# Side-chain swaps in a nanobody against a Variovorax lysozyme inhibitor

The nanobody covered a surface of the Variovorax lysozyme inhibitor made of a proline-rich loop, the strand that follows it and a neighbouring strand. That surface offered exposed backbone, hydrophobic side chains and charges of both signs.

Target sequence: MQKAWLKALGPRETDRWLVRREGPAPEPQWVTVDGTRYLLHAFCKPHDCHDNNAIALYDQGSGGIYGLVQRDGRNKLVGAPPPALAPQLERLWREQWRQKN

Starting nanobody: QVQLVESGGGLVQAGDSLTLSCAASGRTFILARMGWFRQHPGKEREFVASISSFFDRTYYADSVKGRFTISRDDVKNMVYLQMNSLKPEDTAVYYCAAKRIRELGDPSYEFDYWGQGTQVTVSS

This is the structural model for those sequences.
């Protein structure tokens, strides 16, 4: 999983909270999106989680990983998700980092 | 669908070290966390230590912090508890436990799978 995450971030990424996933992180959870079962990961930058956070969907079958990273309040997709997955990543991101249930 | 088997218990003297092992088998890819609990004579089980299956994150009870170290071997599906500076108060049955990955929206923190336990006895 870590190799796939580094590939999704790209070789220029050096922020430790993103590269090493150091910071607050709930336990991973199962989620099904459009018939595909993913392992959902979430984590954030220590002391600055509101504007610096991430989610990732890991497919254990393919080893692929797709994510949405917020840095300094701006969201960016990582891992070249299929176009149909992008709005689902945005929805899951809002549920994790902007909504309290 | 996950089986846990502890090993490494025994009789030791105060100040000794002992390593407990837990072998996990079956559908181990469904596990989010593994750990150790212990049960003193006449008391309820208490948490000792746990380790995430996905992160290098460990948690320890205050009574063992600094003396016990939990670790994992993902290739062998093993979890270890290194117990140093053992005290008579550490005498207990030690249980390996595991928590499954939960579905999104399930806030449960309970451990789902348990071993049969291994006795650790520390004489003064």
């Amino acid at each position: 999983m870590q190799k796939a995450w580094l590939k999704a971030l790209g070789p220029r990424e050096t922020d430790r909270w993103l590269v090493r996933r150091e910071g607050p992180a709930p336990e991973p959870q199962w989620v099904t999106v459009d018939g595909t079962r993913y392992l959902l990961h979430a984590f954030c930058k220590p002391h600055d989680c509101h504007d610096n956070n991430a989610i990732a969907l890991y497919d254990q079958g393919s080893g692929g990983i797709y994510g949405l990273v917020q840095r300094d309040g701006r969201n960016k997709l990582v891992g070249a998700p299929p176009p149909a997955l992008a709005p689902q990543l945005e929805r899951l991101w809002r549920e994790q980092w902007r909504q309290k249930n | 669908q996950v089986q846990l088997v502890e090993s490494g218990g025994g009789l030791v003297q105060a100040g000794d070290s002992l390593t407990l092992s837990c072998a996990a088998s079956g559908r181990t890819f469904i596990l989010a966390r593994m750990g150790w609990f212990r049960q003193h004579p006449g008391k309820e089980r208490e948490f000792v230590a746990s380790i995430s299956s996905f992160f290098d994150r460990t948690y320890y009870a205050d009574s063992v912090k600094g003396r016990f170290t939990i670790s994992r071997d993902d290739v062998k599906n093993m979890v270890y508890l290194q117990m140093n500076s053992l005290k008579p108060e550490d005498t207990a049955v030690y249980y390996c436990a595991a928590k499954r990955i939960r579905e999104l929206g399930d806030p449960s923190y309970e451990f789902d799978y348990w071993g049969q336990g291994t006795q650790v006895t520390v004489s003064s």

All structures and outcomes here were computed, so no ranking reflects a measured affinity. Numbering is sequential along each chain rather than following an antibody scheme.

At the start, the nanobody's third binding loop, CDR3, lay along the target's Gln29 to Val31, while CDR2 sat near the target's Arg21 to Pro28. Each design changed only the nanobody and was compared with the running best, initially the starting sequence.

## 1. Positions 55, 57 and 99

Swapping phenylalanine 55 to leucine, arginine 57 to isoleucine and lysine 99 to histidine left the design far behind in the prediction. No reliable pose emerged. Phe55 had packed against the target's Arg21 and Pro28, Arg57 had hydrogen-bonded to the target's backbone, and Lys99 had formed a salt bridge with its Glu27. Histidine, shorter and mostly neutral, would struggle to replace that bridge, though any of the swaps could have contributed.

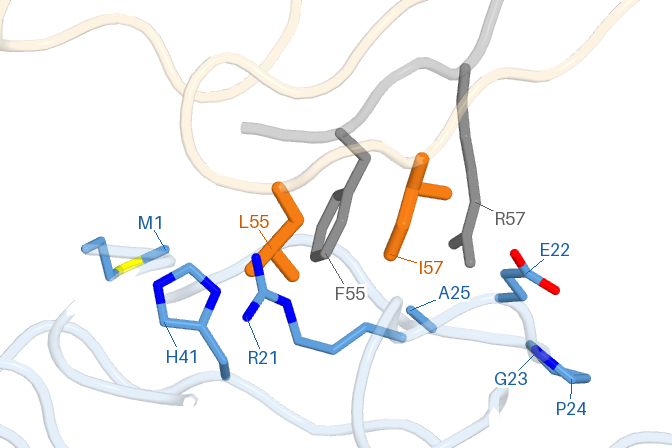
Phenylalanine 55 to leucine and arginine 57 to isoleucine near the target's Arg21 to Ala25, with old side chains gray, new ones orange and target residues blue. Only one of the repeated predictions is pictured each time, with dashes for its possible hydrogen bonds; the text goes by what most predictions agree on, which may be fewer bonds.

## 2. Positions 29, 54 and 104

With phenylalanine 29 to tyrosine, phenylalanine 54 to isoleucine and leucine 104 to tryptophan, predicted affinity decreased. Phe29, in CDR1, had only grazed the target. Phe54 had rested on the target's Pro28, Leu39 and His41, and Leu104 on its Gln29, Val31 and Leu40. Tryptophan may have been too bulky there, but the model was too uncertain to show a cause.

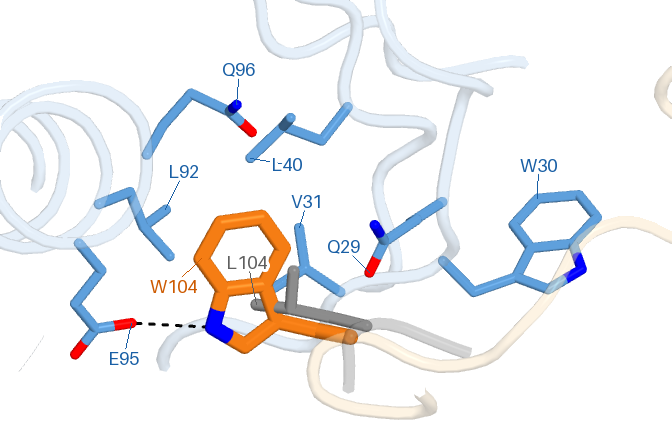
Leucine 104 to tryptophan beside the target's Val31, Leu40 and Leu92.

## 3. Positions 29, 55 and 101

Phenylalanine 29 to leucine, phenylalanine 55 to glutamate and isoleucine 101 to valine left predicted affinity about unchanged. Leu29 made no lasting contact, although the nanobody's Ile30 now touched the target's Trp30 and Gln60. Glu55 exchanged aromatic packing for a salt bridge with the target's Arg21. Val101 still packed on the target's Gln29, Trp30 and Leu39 but lost a backbone hydrogen bond to Trp30. Gains and losses may have cancelled, and the starting sequence stayed.

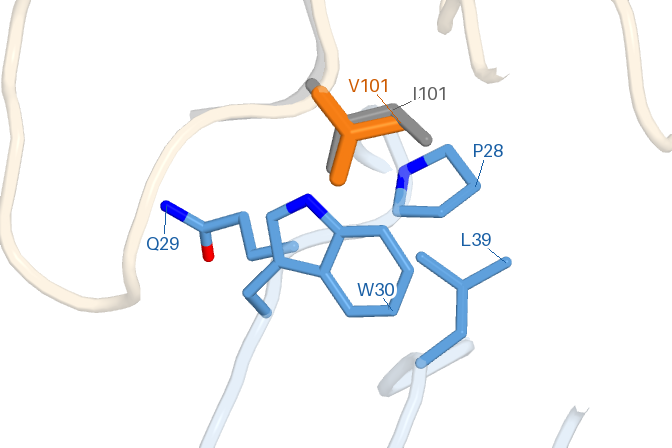
Isoleucine 101 to valine beside the target's Gln29, Trp30 and Leu39.

## 4. Positions 54, 55 and 101

The design with phenylalanine 54 to proline, phenylalanine 55 to histidine and isoleucine 101 to threonine came out far behind in the prediction. It could not be placed confidently on the target. Proline restricts the backbone, while histidine and threonine are more polar than the residues they replaced, so hydrophobic packing plausibly suffered in both CDR2 and CDR3.

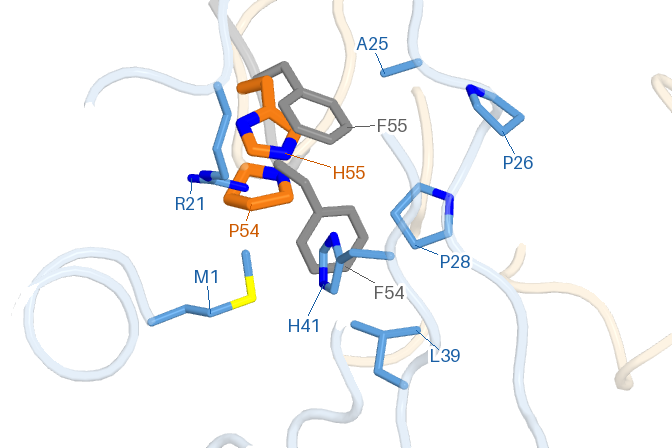
Phenylalanine 54 to proline and phenylalanine 55 to histidine, laid onto the earlier pose near the target's Arg21, Pro28 and His41.

## 5. Positions 55, 101 and 104

Phenylalanine 55 to tyrosine, isoleucine 101 to valine and leucine 104 to phenylalanine came out roughly level in the prediction. Tyr55 hydrogen-bonded to the target's His41, and Phe104 reached past the target's Val31 and Leu40 to Leu92 and Glu95 on a helix. However, Val101 no longer reached the target's Leu39, and Arg57 lost its bond to the target's Arg21 backbone. None of these swaps was kept.

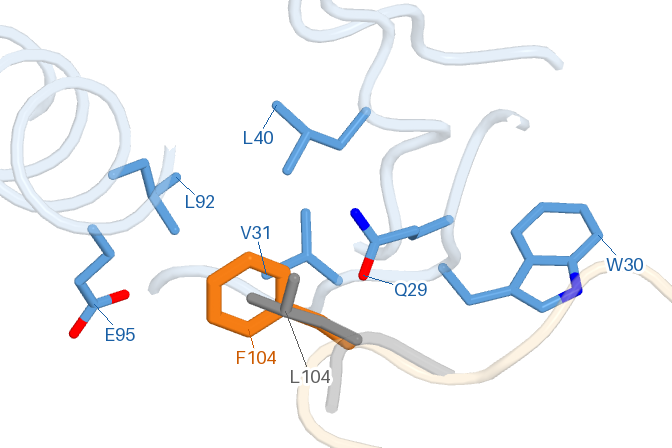
Leucine 104 to phenylalanine among the target's Val31, Leu40, Leu92 and Glu95.

## 6. Position 104

Predicted affinity decreased with leucine 104 to alanine alone. The backbone hydrogen bond to the target's Trp30 survived, but packing against its Gln29, Val31 and Leu40 vanished. This isolated the side chain's contribution: a methyl group was apparently too small to cover that largely hydrophobic patch.

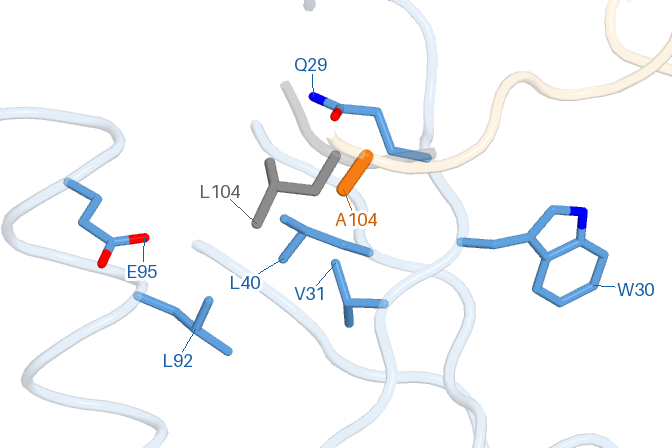
Leucine 104 to alanine beside the target's Gln29, Val31 and Leu40.

## 7. Positions 54, 57 and 103

After phenylalanine 54 to tyrosine, arginine 57 to isoleucine and glutamate 103 to tryptophan, predicted affinity hardly moved. Tyr54 left the target's Pro28 but hydrogen-bonded to its Gln60, and Ile57 gave up arginine's bonds to the target's backbone. Trp103 replaced a salt bridge to the target's Arg37 with packing on Trp30, Val31 and Arg37. The polar contacts of Arg57 and Glu103 thus seemed replaceable in this combination, but the running best stood.

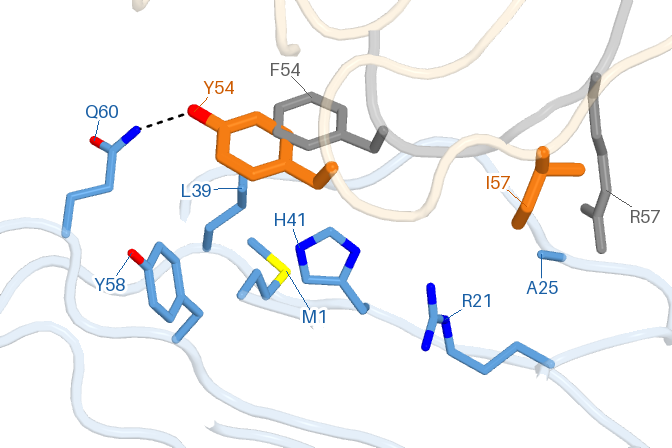
Phenylalanine 54 to tyrosine and arginine 57 to isoleucine near the target's Ala25, His41 and Gln60.

## 8. Position 101

Isoleucine 101 to tyrosine came out ahead in the prediction and became the running best. The ring kept contact with the target's Trp30 and Leu39 and reached Pro28 in place of Gln29. Aromatic rings pack well against proline, which may explain the gain. It came despite several losses, including the backbone bond from position 101, the salt bridge from the nanobody's Arg33 to the target's Glu27, and Phe55's packing on the target's Pro28.

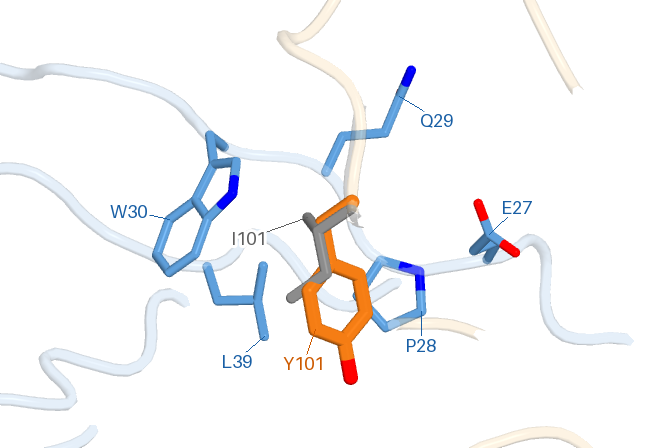
Isoleucine 101 to tyrosine beside the target's Pro28, Trp30 and Leu39.

## 9. Positions 99, 101 and 104

Combining lysine 99 to arginine, tyrosine 101 to isoleucine and leucine 104 to alanine decreased predicted affinity. Arg99 preserved the salt bridge to the target's Glu27, and the nanobody's Arg33 regained its own. However, Ile101 fell short of the target's Pro28, and Ala104 missed its Val31 and Leu40. Designs 6 and 8 pointed to those smaller side chains as the likely cause.

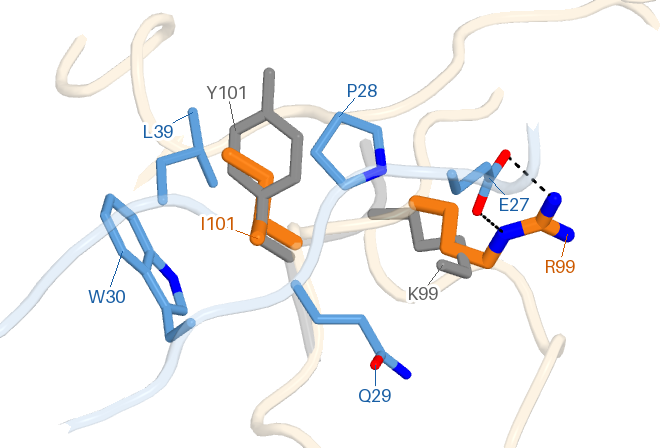
Tyrosine 101 to isoleucine and lysine 99 to arginine near the target's Glu27, Pro28 and Trp30.

## 10. Positions 31, 54 and 99

Predicted affinity increased with leucine 31 to isoleucine, phenylalanine 54 to tryptophan and lysine 99 to arginine, and all three were carried forward. Position 31 had no persistent target contact before or after. Trp54 left the target's Met1 and His41 to lie on Ala25 and Pro28, while Arg99 added packing to its salt bridge with the target's Glu27. A broader ring and a flat, charged group could both suit this loop, but their effects were not separated.

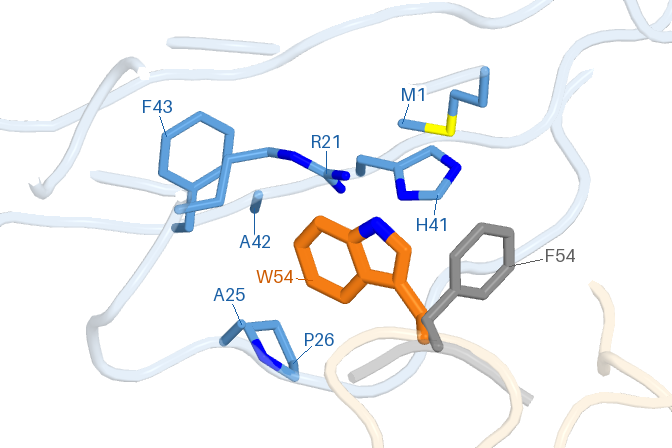
Phenylalanine 54 to tryptophan near the target's Ala25, Pro26 and His41.

## 11. Positions 29, 55 and 104

Phenylalanine 29 to serine, phenylalanine 55 to glutamine and leucine 104 to tyrosine came out ahead in the prediction, giving a new running best. Ser29 made a backbone hydrogen bond with the target's Gln60, whereas Gln55 gave up most of phenylalanine's packing. Tyr104 covered the target's Val31, Leu40, Leu92 and Glu95 and hydrogen-bonded to Glu95. The nanobody's Gly105 and Asp106 also took over from Glu103 in bonding to the target's Gln29. Tyrosine's reach was a plausible contributor, though this design alone could not establish that.

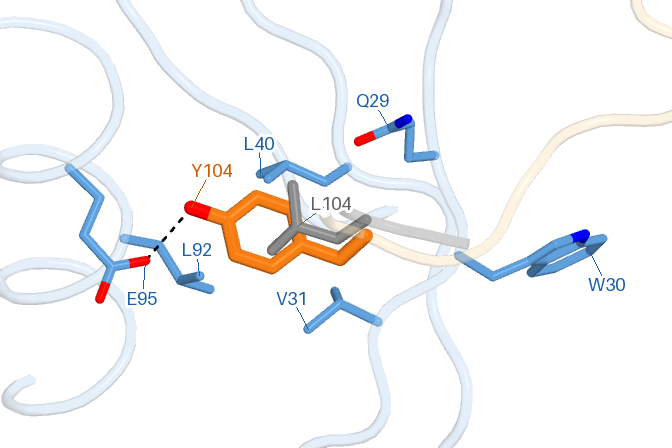
Leucine 104 to tyrosine among the target's Val31, Leu40, Leu92 and Glu95.

## 12. Positions 57, 103 and 104

Arginine 57 to glycine, glutamate 103 to serine and tyrosine 104 to tryptophan caused a large decrease in predicted affinity. No dependable pose was found. Arg57 had by then only brushed the target, so the CDR3 swaps were likelier causes. Serine could not replace the salt bridge to the target's Arg37, and tryptophan may have fitted poorly where tyrosine had reached the target's Glu95.

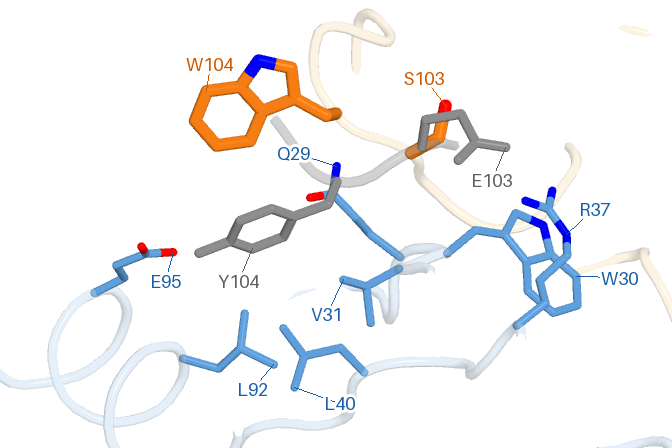
Tyrosine 104 to tryptophan and glutamate 103 to serine, laid onto the earlier pose near the target's Arg37, Leu40 and Glu95.

## 13. Positions 103, 104 and 106

With glutamate 103 to phenylalanine, tyrosine 104 to threonine and aspartate 106 to serine, the design came out far behind in the prediction. Its placement was uncertain. Design 7 had tolerated an aromatic residue at 103, and Asp106 had been bonded to the target's Gln29 by a backbone hydrogen bond. Suspicion therefore fell mainly on threonine, probably too short to span the target's Val31, Leu40 and Leu92.

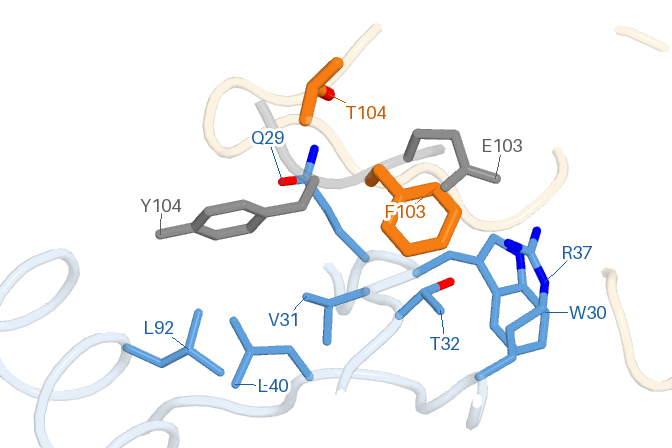
Tyrosine 104 to threonine and glutamate 103 to phenylalanine, laid onto the earlier pose near the target's Val31, Arg37 and Leu40.

## 14. Position 104

Tyrosine 104 to phenylalanine decreased predicted affinity. The ring still packed on the target's Val31, Leu40 and Glu95, but the hydrogen bond to Glu95 and the contact with Leu92 disappeared. New hydrogen bonds from the nanobody's Gln55 and Glu103 did not compensate. Since only the hydroxyl had been removed, its bond to the helix probably mattered.

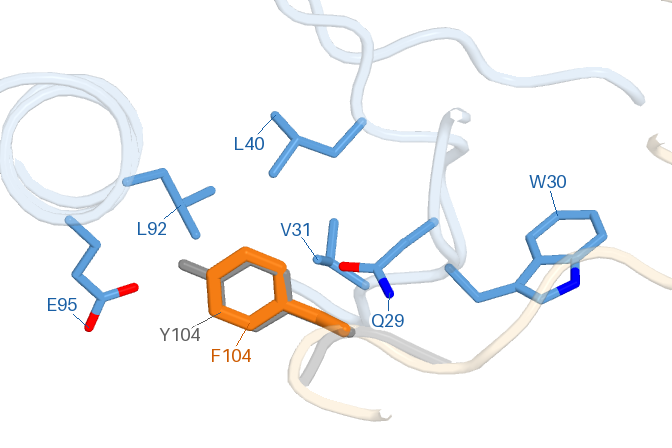
Tyrosine 104 to phenylalanine beside the target's Leu40, Leu92 and Glu95.

## 15. Position 101

Tyrosine 101 to phenylalanine finished about even in the prediction. Phe101 kept the packing on the target's Pro28, Trp30 and Leu39, along with a backbone bond to Trp30 that Tyr101 had by then recovered. It also touched the target's Glu27, while Arg99 lost its packing there. At this position the ring seemed to matter and the hydroxyl did not. Tyrosine was retained.

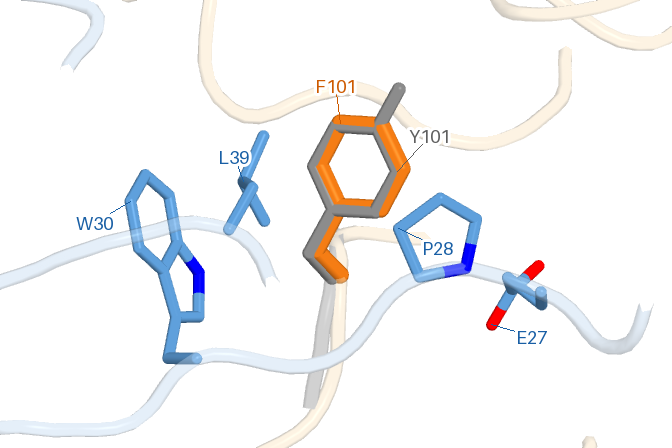
Tyrosine 101 to phenylalanine beside the target's Glu27, Pro28, Trp30 and Leu39.

## 16. Positions 99, 101 and 105

Predicted affinity decreased sharply with arginine 99 to serine, tyrosine 101 to histidine and glycine 105 to arginine. The complex could not be modelled with confidence. Serine removed the charge facing the target's Glu27, histidine offered its Trp30 a smaller and more polar ring, and arginine added bulk where Gly105 had bonded to its Gln29. Any of these could have been responsible.

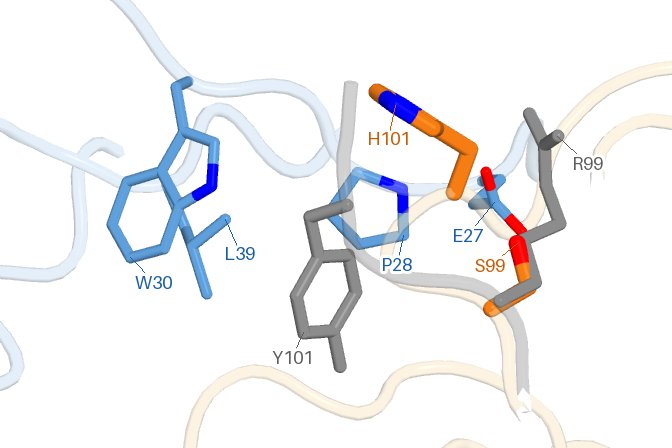
Tyrosine 101 to histidine and arginine 99 to serine, laid onto the earlier pose near the target's Glu27, Pro28 and Trp30.

## The final design and the target's preferences

Design 11 was the overall best, far ahead of the start in the prediction and with a confidently modelled interface. It carried the new residues Ser29, Ile31, Trp54, Gln55, Arg99, Tyr101 and Tyr104.

Final nanobody: QVQLVESGGGLVQAGDSLTLSCAASGRTSIIARMGWFRQHPGKEREFVASISSWQDRTYYADSVKGRFTISRDDVKNMVYLQMNSLKPEDTAVYYCAARRYREYGDPSYEFDYWGQGTQVTVSS

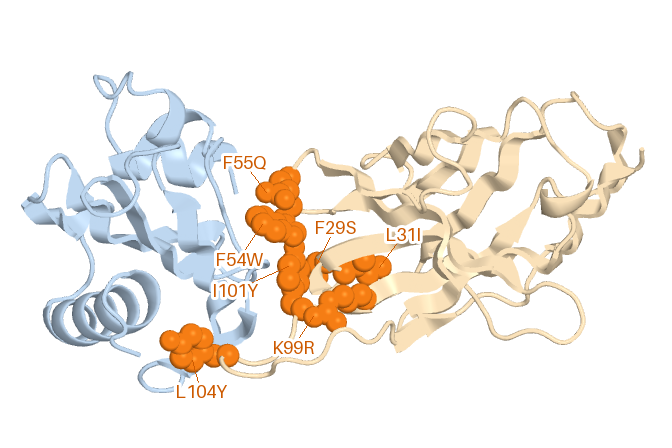
The whole final complex, with the target pale blue, the nanobody pale orange and side chains that differ from the start as orange spheres.

The predictions favored a CDR3 whose backbone paired with the target's Trp30 through positions 102 and 104, with an aromatic ring at both 101 and 104. At 101, tyrosine or phenylalanine suited the target's Pro28, Trp30 and Leu39. At 104, tyrosine did best, covering the target's Val31, Leu40 and Leu92 while bonding to Glu95.

With less certainty, they favored a positive charge at 99 facing the target's Glu27, tryptophan at 54 along its Ala25 to Pro28, and glutamate at 103 facing its Arg37, although tryptophan was tolerated there. Nanobody positions 29, 55 and 57 appeared more permissive.

The clearest things to avoid were shrinking position 104 to alanine, removing its hydroxyl, and settling for isoleucine at 101. Tryptophan or threonine at 104, threonine or histidine at 101, and loss of the charge at 99 were also suspect, though each appeared only alongside other swaps in designs that came out behind in the prediction.